Interviewer: What surface does the binder cover?

Designer: A helical patch of arginines, aromatic rings and aliphatic side chains. It belongs to the tetrapyrrole biosynthesis glutamyl-tRNA reductase dimerisation domain-containing protein from unclassified Chloroflexota. All structures and binding changes here are computed, not measured.

Interviewer: The target sequence is: MTTGRGSPPRGTRRGPARHERPVIDEAALVAARAGDRLVAEARARSAERWLAYFEPLPDRLRDDELADLRRTALRARSAFGPKDSVRDALPAEVTEPFLAAVDKLLKELARREVGEG

The starting nanobody, our first working design, is: ELQLVESGGGLVQAGGSLTVSCAASGDTFSLYDMGWSRQAPGKERELVAEIFPFGGTIYADTVKGRFTISRDNAKNTLYLQMNSLKPEDTAMYYCAASKWLGRTTFDHWGQGTQVTVSG

Modelled complex:
Amino acid sequence: MTTGRGSPPRGTRRGPARHERPVIDEAALVAARAGDRLVAEARARSAERWLAYFEPLPDRLRDDELADLRRTALRARSAFGPKDSVRDALPAEVTEPFLAAVDKLLKELARREVGEG
Amino acid sequence: ELQLVESGGGLVQAGGSLTVSCAASGDTFSLYDMGWSRQAPGKERELVAEIFPFGGTIYADTVKGRFTISRDNAKNTLYLQMNSLKPEDTAMYYCAASKWLGRTTFDHWGQGTQVTVSG
């Protein structure tokens, strides 16, 4: 079974491209750059769990279509839970700017969802 | 290759509860994004819930507050606890997985377990 179907739903003609939503696009790019620094730190510290979790994420933040971007942001956010947090393994210098950027992206995605520009 | 087998489906009365399970084998379960999707007759498959390797969750609005997804990485098992069941929850429930590296959609699926809510 695949996530794609031979006759996609009407809504899969793709929503607007990311460049047509510049506030969301910029928030995602800021998160991607902060993610690059987090990945570099995870690599430098040999934090193998976190490196595996985050390594593809900056490129996804750069390249995901708008429809997938919220899921990617939520996945990133989930690493900051009360247990087994990335904060426990990497310094605040890289974790907090990334979290802030992800939270900003999620806020902007939520505004788009309810029709706020 | 990761293999997924669901169990625990059955017939339950409206307002009741049921837990379905998914046993995983053949690869490292703890690295996968996991989820439950469902498909009712004549309808498209829909995501019910997703859980990430470190415990974050996403729920469909139609089940939020009633269903709980969880995972036990030591037992390679995914769970869906379904409470306050409604006839509209009747569907085939599928366990699904994605190895998060380079993947944005589920690419491993079980055969499904039927949940039927009478009432």
């Amino acid at each position: 079974m695949t996530t794609g179907r031979g006759s996609p739903p009407r809504g899969t003609r793709r929503g607007p491209a990311r460049h047509e939503r510049p506030v969301i696009d910029e928030a995602a790019l800021v998160a991607a750059r902060a993610g690059d620094r987090l990945v570099a730190e995870a690599r430098a510290r040999s934090a193998e769990r976190w490196l595996a979790y985050f390594e593809p994420l900056p490129d996804r933040l750069r390249d995901d279509e708008l429809a997938d971007l919220r899921r990617t942001a939520l996945r990133a956010r989930s690493a900051f839970g009360p247990k087994d947090s990335v904060r426990d393994a990497l310094p605040a210098e890289v974790t907090e700017p990334f979290l802030a950027a992800v939270d900003k992206l999620l806020k902007e995605l939520a505004r788009r969802e309810v029709g706020e520009g | 290759e990761l293999q997924l087998v669901e169990s625990g489906g059955g017939l339950v009365q409206a307002g009741g509860s049921l837990t379905v399970s998914c046993a995983a084998s053949g690869d490292t379960f703890s690295l996968y994004d996991m989820g439950w999707s469902r498909q009712a007759p004549g309808k498209e498959r829909e995501l019910v819930a997703e859980i990430f390797p470190f415990g974050g969750t996403i729920y469909a609005d139609t089940v939020k507050g009633r269903f709980t997804i969880s995972r036990d990485n030591a037992k390679n098992t995914l769970y869906l606890q379904m409470n306050s069941l409604k006839p509209e929850d009747t569907a085939m429930y599928y366990c699904a997985a994605s190895k998060w590296l380079g993947r944005t959609t589920f690419d491993h699926w079980g055969q499904g377990t039927q949940v039927t809510v009478s009432g």

Numbering is sequential along each chain, and mutations are always in the binder. Take L to T at position 101 in CDR3, where leucine grazes target A52 and P56. Is predicted binding better, worse or the same?

Designer: About the same. Threonine makes no lasting contact. The binder shifts, its F54 meeting target D84 and its G102 backbone hydrogen-bonding to target R60, apparently without net benefit.

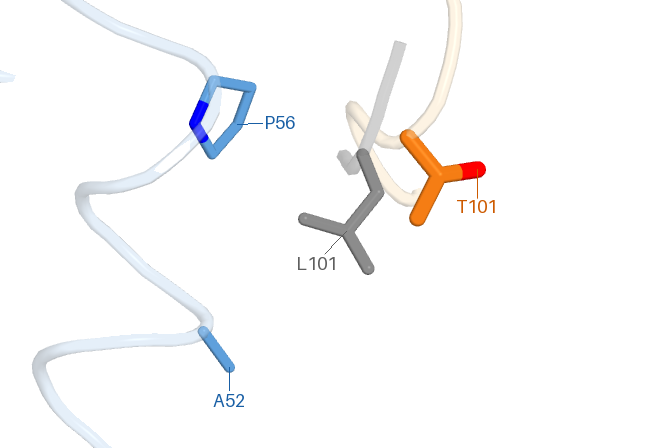
L to T at position 101 near target A52 and P56, with the old side chain gray, the new orange and the target blue. Throughout, dashed lines are the polar contacts of just the one model drawn; the text goes by what most predictions agree on, which may be fewer bonds.

Interviewer: Binder F54 lies against target R49, W50 and Y53, and binder W100 against target A52, Y53, P56 and R75. Would F to L at position 54 with W to F at position 100 be a gain or a loss?

Designer: Neither, by prediction. In a shifted pose, leucine meets target W50, Y53 and A79, while phenylalanine finds no steady partner. Tryptophan's contacts seem dispensable.

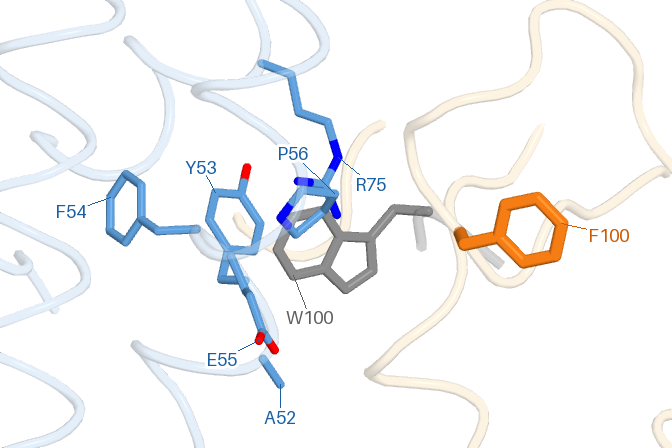
W to F at position 100, with target A52, Y53, P56 and R75.

Interviewer: Binder D33, in CDR1, forms salt bridges with target R71 and R75. How does D to Y at position 33 rank against the working design?

Designer: The working design is predicted to bind far more strongly. The mutant has no reliable pose, probably because a bulky neutral ring cannot replace a negative charge between two arginines.

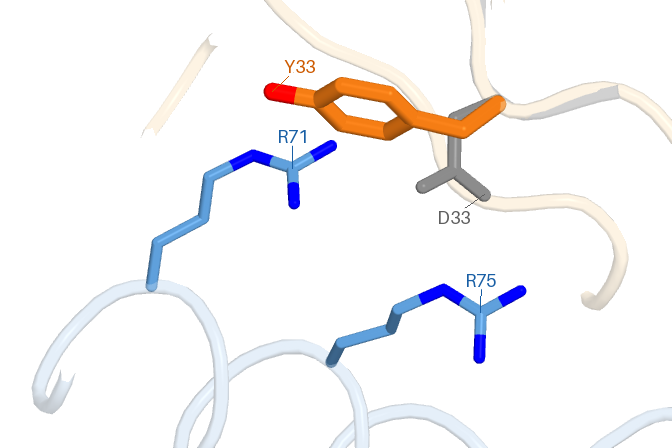
D to Y at position 33, overlaid on the earlier pose beside target R71 and R75.

Interviewer: Would D to Q at position 33 with W to V at position 100, replacing that same aspartate and tryptophan, strengthen the grip?

Designer: No, the predicted grip weakens greatly, with no convincing placement. Losing the charge may again matter, though valine could contribute.

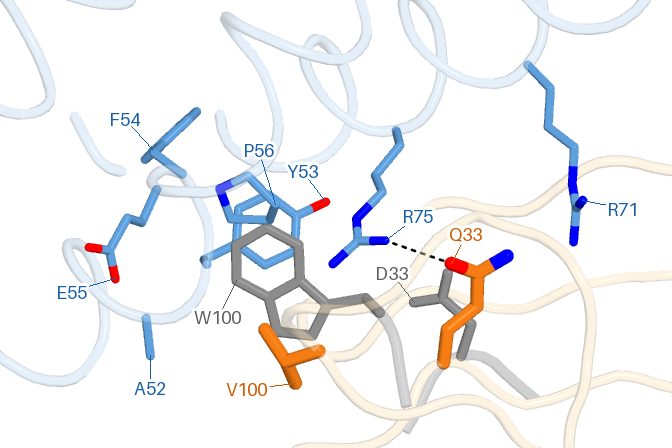
D to Q at position 33 and W to V at position 100, with target Y53, P56, R71 and R75.

Interviewer: Suppose F to V at position 54 and W to F at position 100 replace the two aromatics touching target Y53. What happens?

Designer: Predicted binding improves, and this becomes the working design. The binder shifts, setting valine against target W50, Y53 and S78, and phenylalanine against target P56, L57, R60, R71, T72 and R75. Only position 54 distinguishes this from the earlier leucine mutant, so the smaller valine may let the ring settle in.

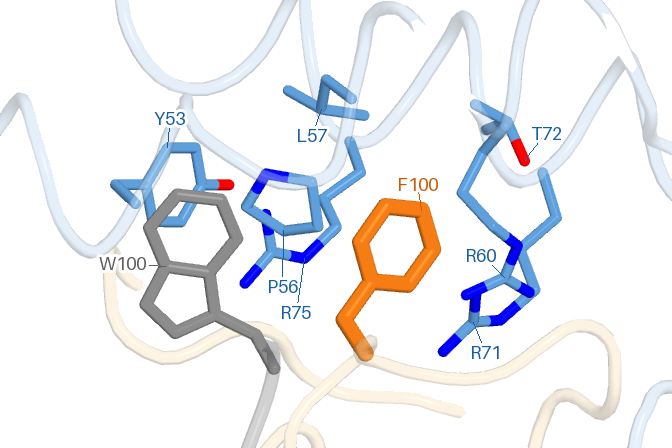
W to F at position 100, among target P56, L57, R60, R71, T72 and R75.

Interviewer: Binder D33 pairs with target arginine, and binder P53 rests on target Y53. Is D to E at position 33 with P to A at position 53 better, worse or the same?

Designer: Far worse in the prediction, with no dependable pose. The charge survives, so glutamate's extra length or the loss of proline's rigidity may be responsible.

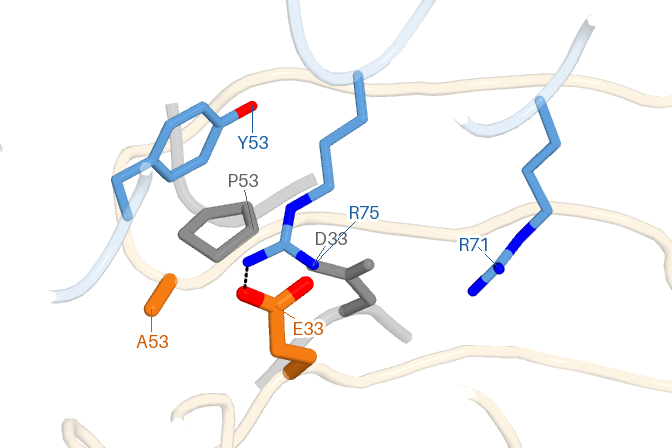
D to E at position 33 and P to A at position 53, with target Y53, R71 and R75.

Interviewer: Binder F52 leans on target R75, binder V54 on target W50, Y53 and S78, and binder F106 has no steady contact. Are F to S at position 52, V to Y at position 54 and F to V at position 106 together a gain or a loss?

Designer: A large predicted loss, leaving the placement uncertain. Serine may sacrifice packing, tyrosine may crowd, and valine may unsettle CDR3.

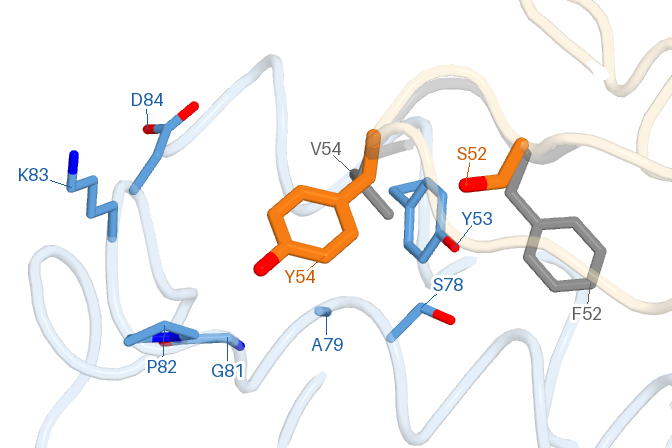
F to S at position 52 and V to Y at position 54, overlaid on the earlier pose near target Y53, S78 and A79.

Interviewer: Binder G102's backbone bonds to target R60, and binder T105 brushes target R5 and R71. Rank G to E at position 102, T to Y at position 105 and, against target R75, F to W at position 52.

Designer: The working design appears far stronger in the models. No trustworthy pose emerges, so contacts cannot explain it, though all three add bulk.

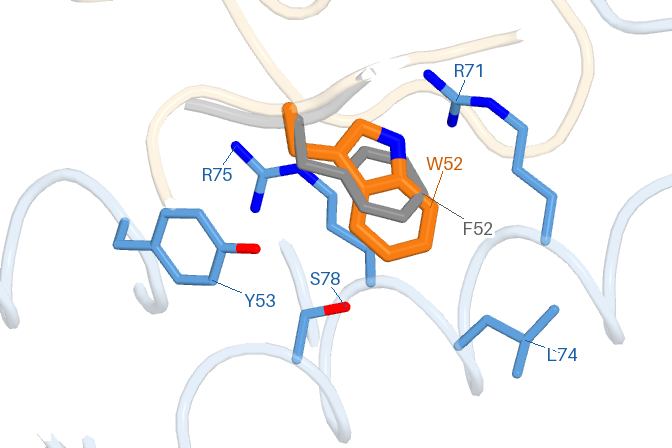
F to W at position 52, overlaid on the earlier pose near target R71, L74 and R75.

Interviewer: Would T to S at position 104, where threonine skims target R60, tighten the grip?

Designer: No, predicted binding stays roughly level. Serine has no consistent contact, suggesting the lost methyl group matters little.

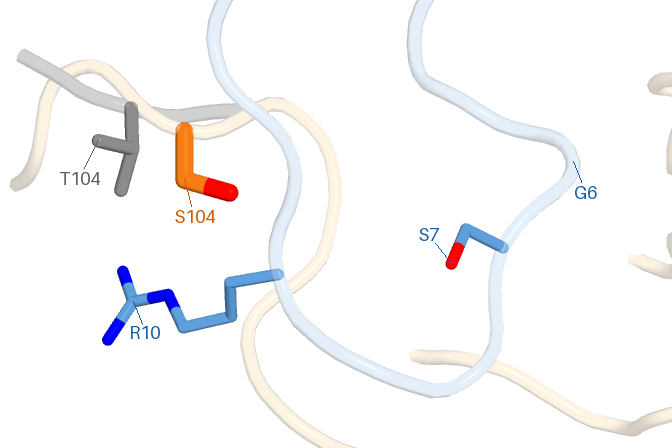
T to S at position 104, with target G6, S7 and R10.

Interviewer: Binder L101 now rests on target P56. Suppose L to T at position 101 comes in here?

Designer: Little change is expected. The pose moves, threonine grazes target R60, and binder R103 gains a salt bridge to target D63, perhaps offsetting lost packing.

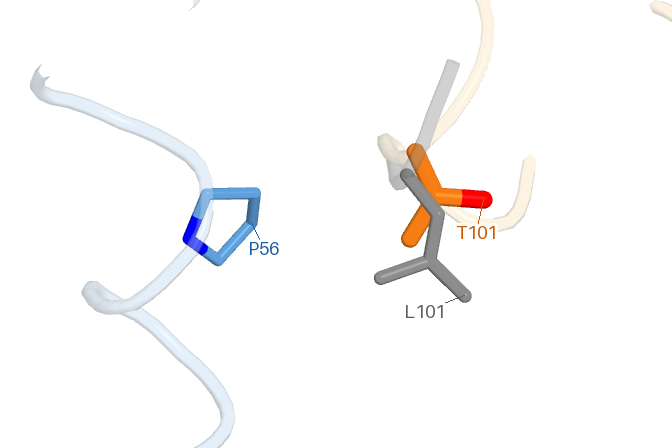
L to T at position 101, beside target P56.

Interviewer: Binder V54 touches target W50, Y53 and S78, and binder R103 bonds to target D63's backbone. How does V to F at position 54 with R to S at position 103 compare?

Designer: Worse, by prediction. The binder shifts, phenylalanine returns to target R49, W50 and Y53, and serine's backbone bonds to target R71. The larger ring may fit less well, but either mutation could be responsible.

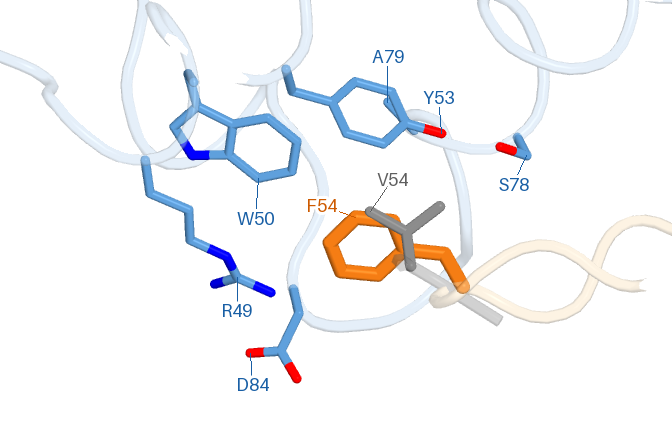
V to F at position 54, with target R49, W50 and Y53.

Interviewer: Binder E50 forms a salt bridge with target R71, and binder L101 contacts target P56. Is E to R at position 50 with L to V at position 101 a gain or a loss?

Designer: A large computed loss, without a credible pose. Repulsion from target R71 is plausible, though the charge reversal isn't isolated.

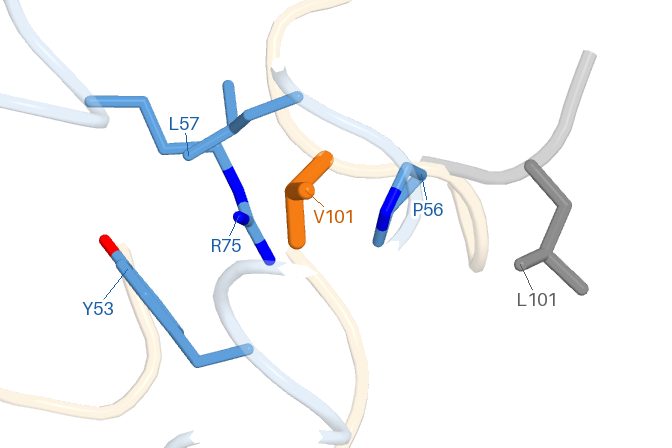
L to V at position 101, overlaid on the earlier pose near target Y53, P56 and L57.

Interviewer: Binder S98 lacks a steady contact, while its L101 meets target P56 and its T104 skims target R60. Rank S to M at position 98, L to T at position 101 and T to S at position 104 together.

Designer: The mutant is predicted stronger and becomes the working design. In a shifted pose, methionine brushes target R71, threonine P56 and R60, and serine R60. Such light contacts hardly explain the gain. The latter two mutations look neutral alone, suggesting methionine or the combination matters.

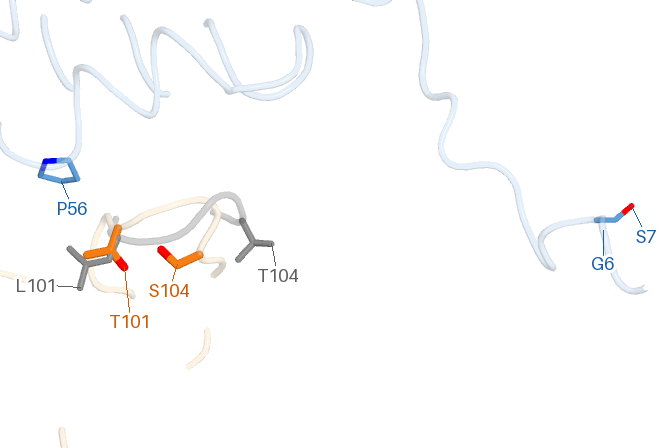
L to T at position 101 and T to S at position 104, with target G6, S7 and P56.

Interviewer: Would G to R at position 102, where glycine's backbone bonds to target R60, strengthen the grip?

Designer: Yes, predicted binding strengthens, and the mutation is carried forward. The pose adjusts, and arginine lies against target D59, forming a salt bridge. Reaching a charge that glycine cannot is the likely benefit.

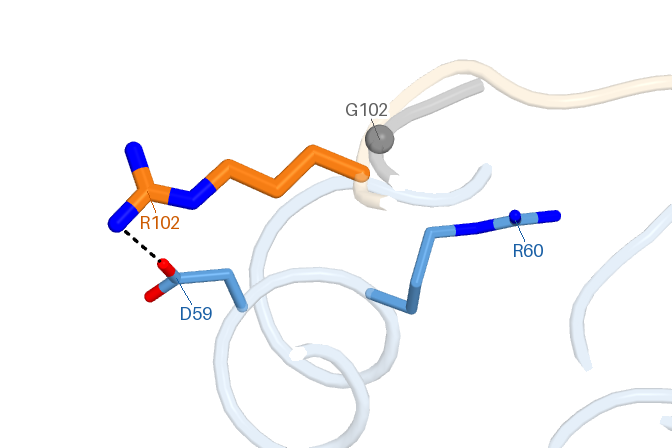
G to R at position 102, with target D59 and R60.

Interviewer: Binder F100 sits against target P56, L57, R60 and R75, and binder T101's backbone bonds to that R60. Suppose we introduce F to W at position 100 and T to S at position 101?

Designer: Binding is expected to weaken. Those contacts persist, and tryptophan adds target T72, so the cause is unclear. The larger ring may fit awkwardly, or serine may loosen the loop.

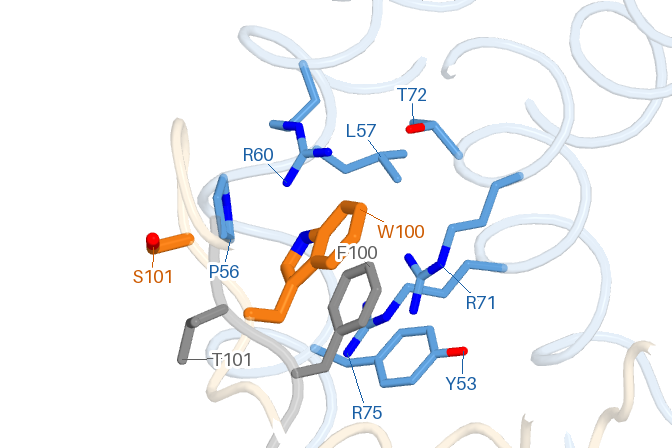
F to W at position 100 and T to S at position 101, with target P56, L57, R60, T72 and R75.

Interviewer: Binder I58 touches target R71 and L74, and binder V54 still meets target W50, Y53 and S78. Is V to L at position 54 with I to L at position 58 better or worse?

Designer: Worse, as modelled. Binder L54 trades target S78 for A79, and binder L58 loses target L74. Binder P53 gains packing with target R75, and binder R102 a salt bridge with target D63, but the beta-branched originals may fit more snugly.

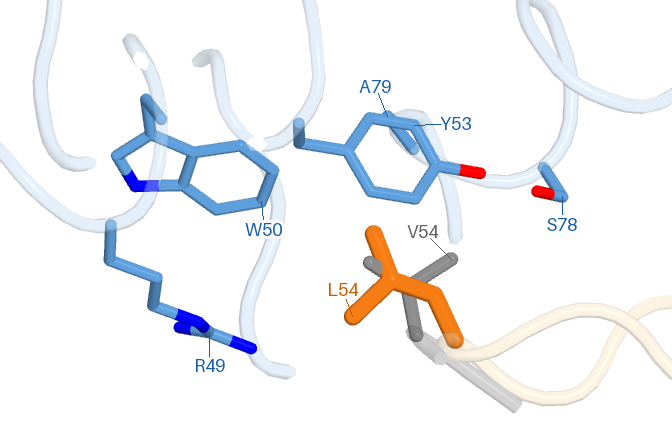
V to L at position 54, with target W50, Y53, S78 and A79.

Interviewer: Binder M98 grazes target R71, and binder R102 pairs with target D59. Would M to Y at position 98 with R to T at position 102 be a gain or a loss?

Designer: A large predicted loss. The pose shifts, tyrosine presses on target R71, and threonine holds no contact. Losing the salt bridge probably hurts, though tyrosine may too.

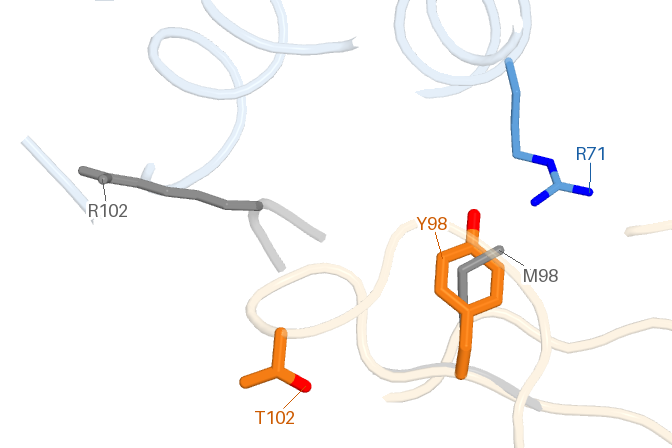
M to Y at position 98 and R to T at position 102 near target R71, with the old binder overlaid on the new pose.

Interviewer: Glycine only brushes target S78 before G to R at position 56. Which ranks higher, mutant or working design?

Designer: The working design, by a wide predicted margin. The binder shifts, its R56 and F52 meet target S78, and its R102 pairs with target D63. These added contacts don't explain the loss; perhaps the CDR2 turn needs glycine's flexibility.

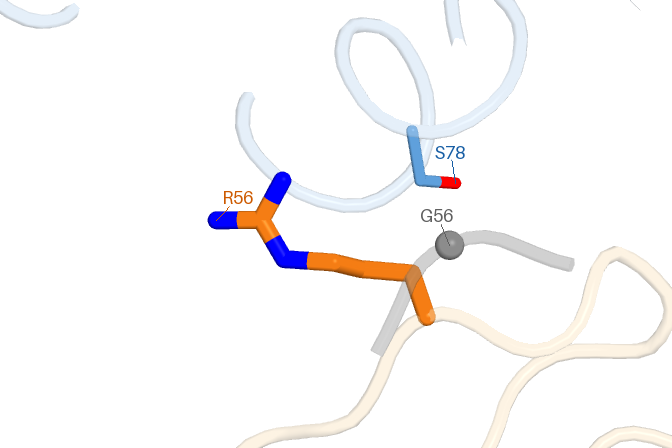
G to R at position 56, beside target S78.

Interviewer: Which design comes out best?

Designer: The one carrying V54, M98, F100, T101, R102 and S104, predicted to bind far better than the start, with a confidently modelled interface: ELQLVESGGGLVQAGGSLTVSCAASGDTFSLYDMGWSRQAPGKERELVAEIFPVGGTIYADTVKGRFTISRDNAKNTLYLQMNSLKPEDTAMYYCAAMKFTRRSTFDHWGQGTQVTVSG

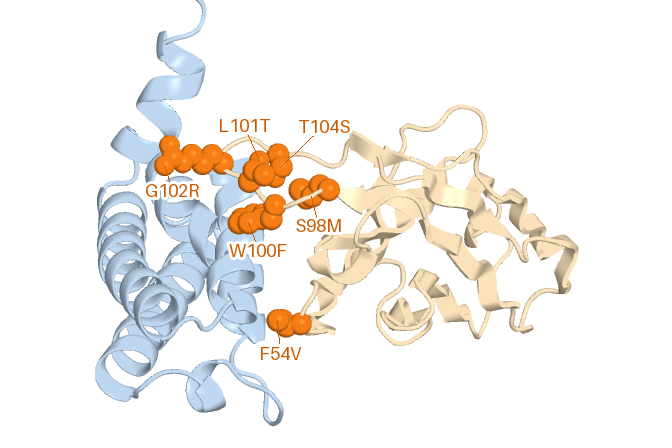
The final complex, with the target pale blue, the binder pale orange and side chains that differ from the start as orange spheres.

Interviewer: What does this target want from a binder?

Designer: The predictions favor matched charges: binder D33 and E50 facing target R75 and R71, and binder R102 reaching target D59. Single mutations support positions 33 and 102 most directly.

They also favor compact packing: valine at 54 against target W50, Y53 and S78, together with phenylalanine at 100 against target P56, L57, R60 and R75. Binder F52, P53 and I58 complete the packing, while its T101 backbone and S104 hydrogen-bond to target R60.

They argue against replacing binder D33 or putting arginine at 56 and, from combined mutations, against positive charge at 50 or larger residues at 54 and 100. Extra contacts alone don't ensure better predicted binding.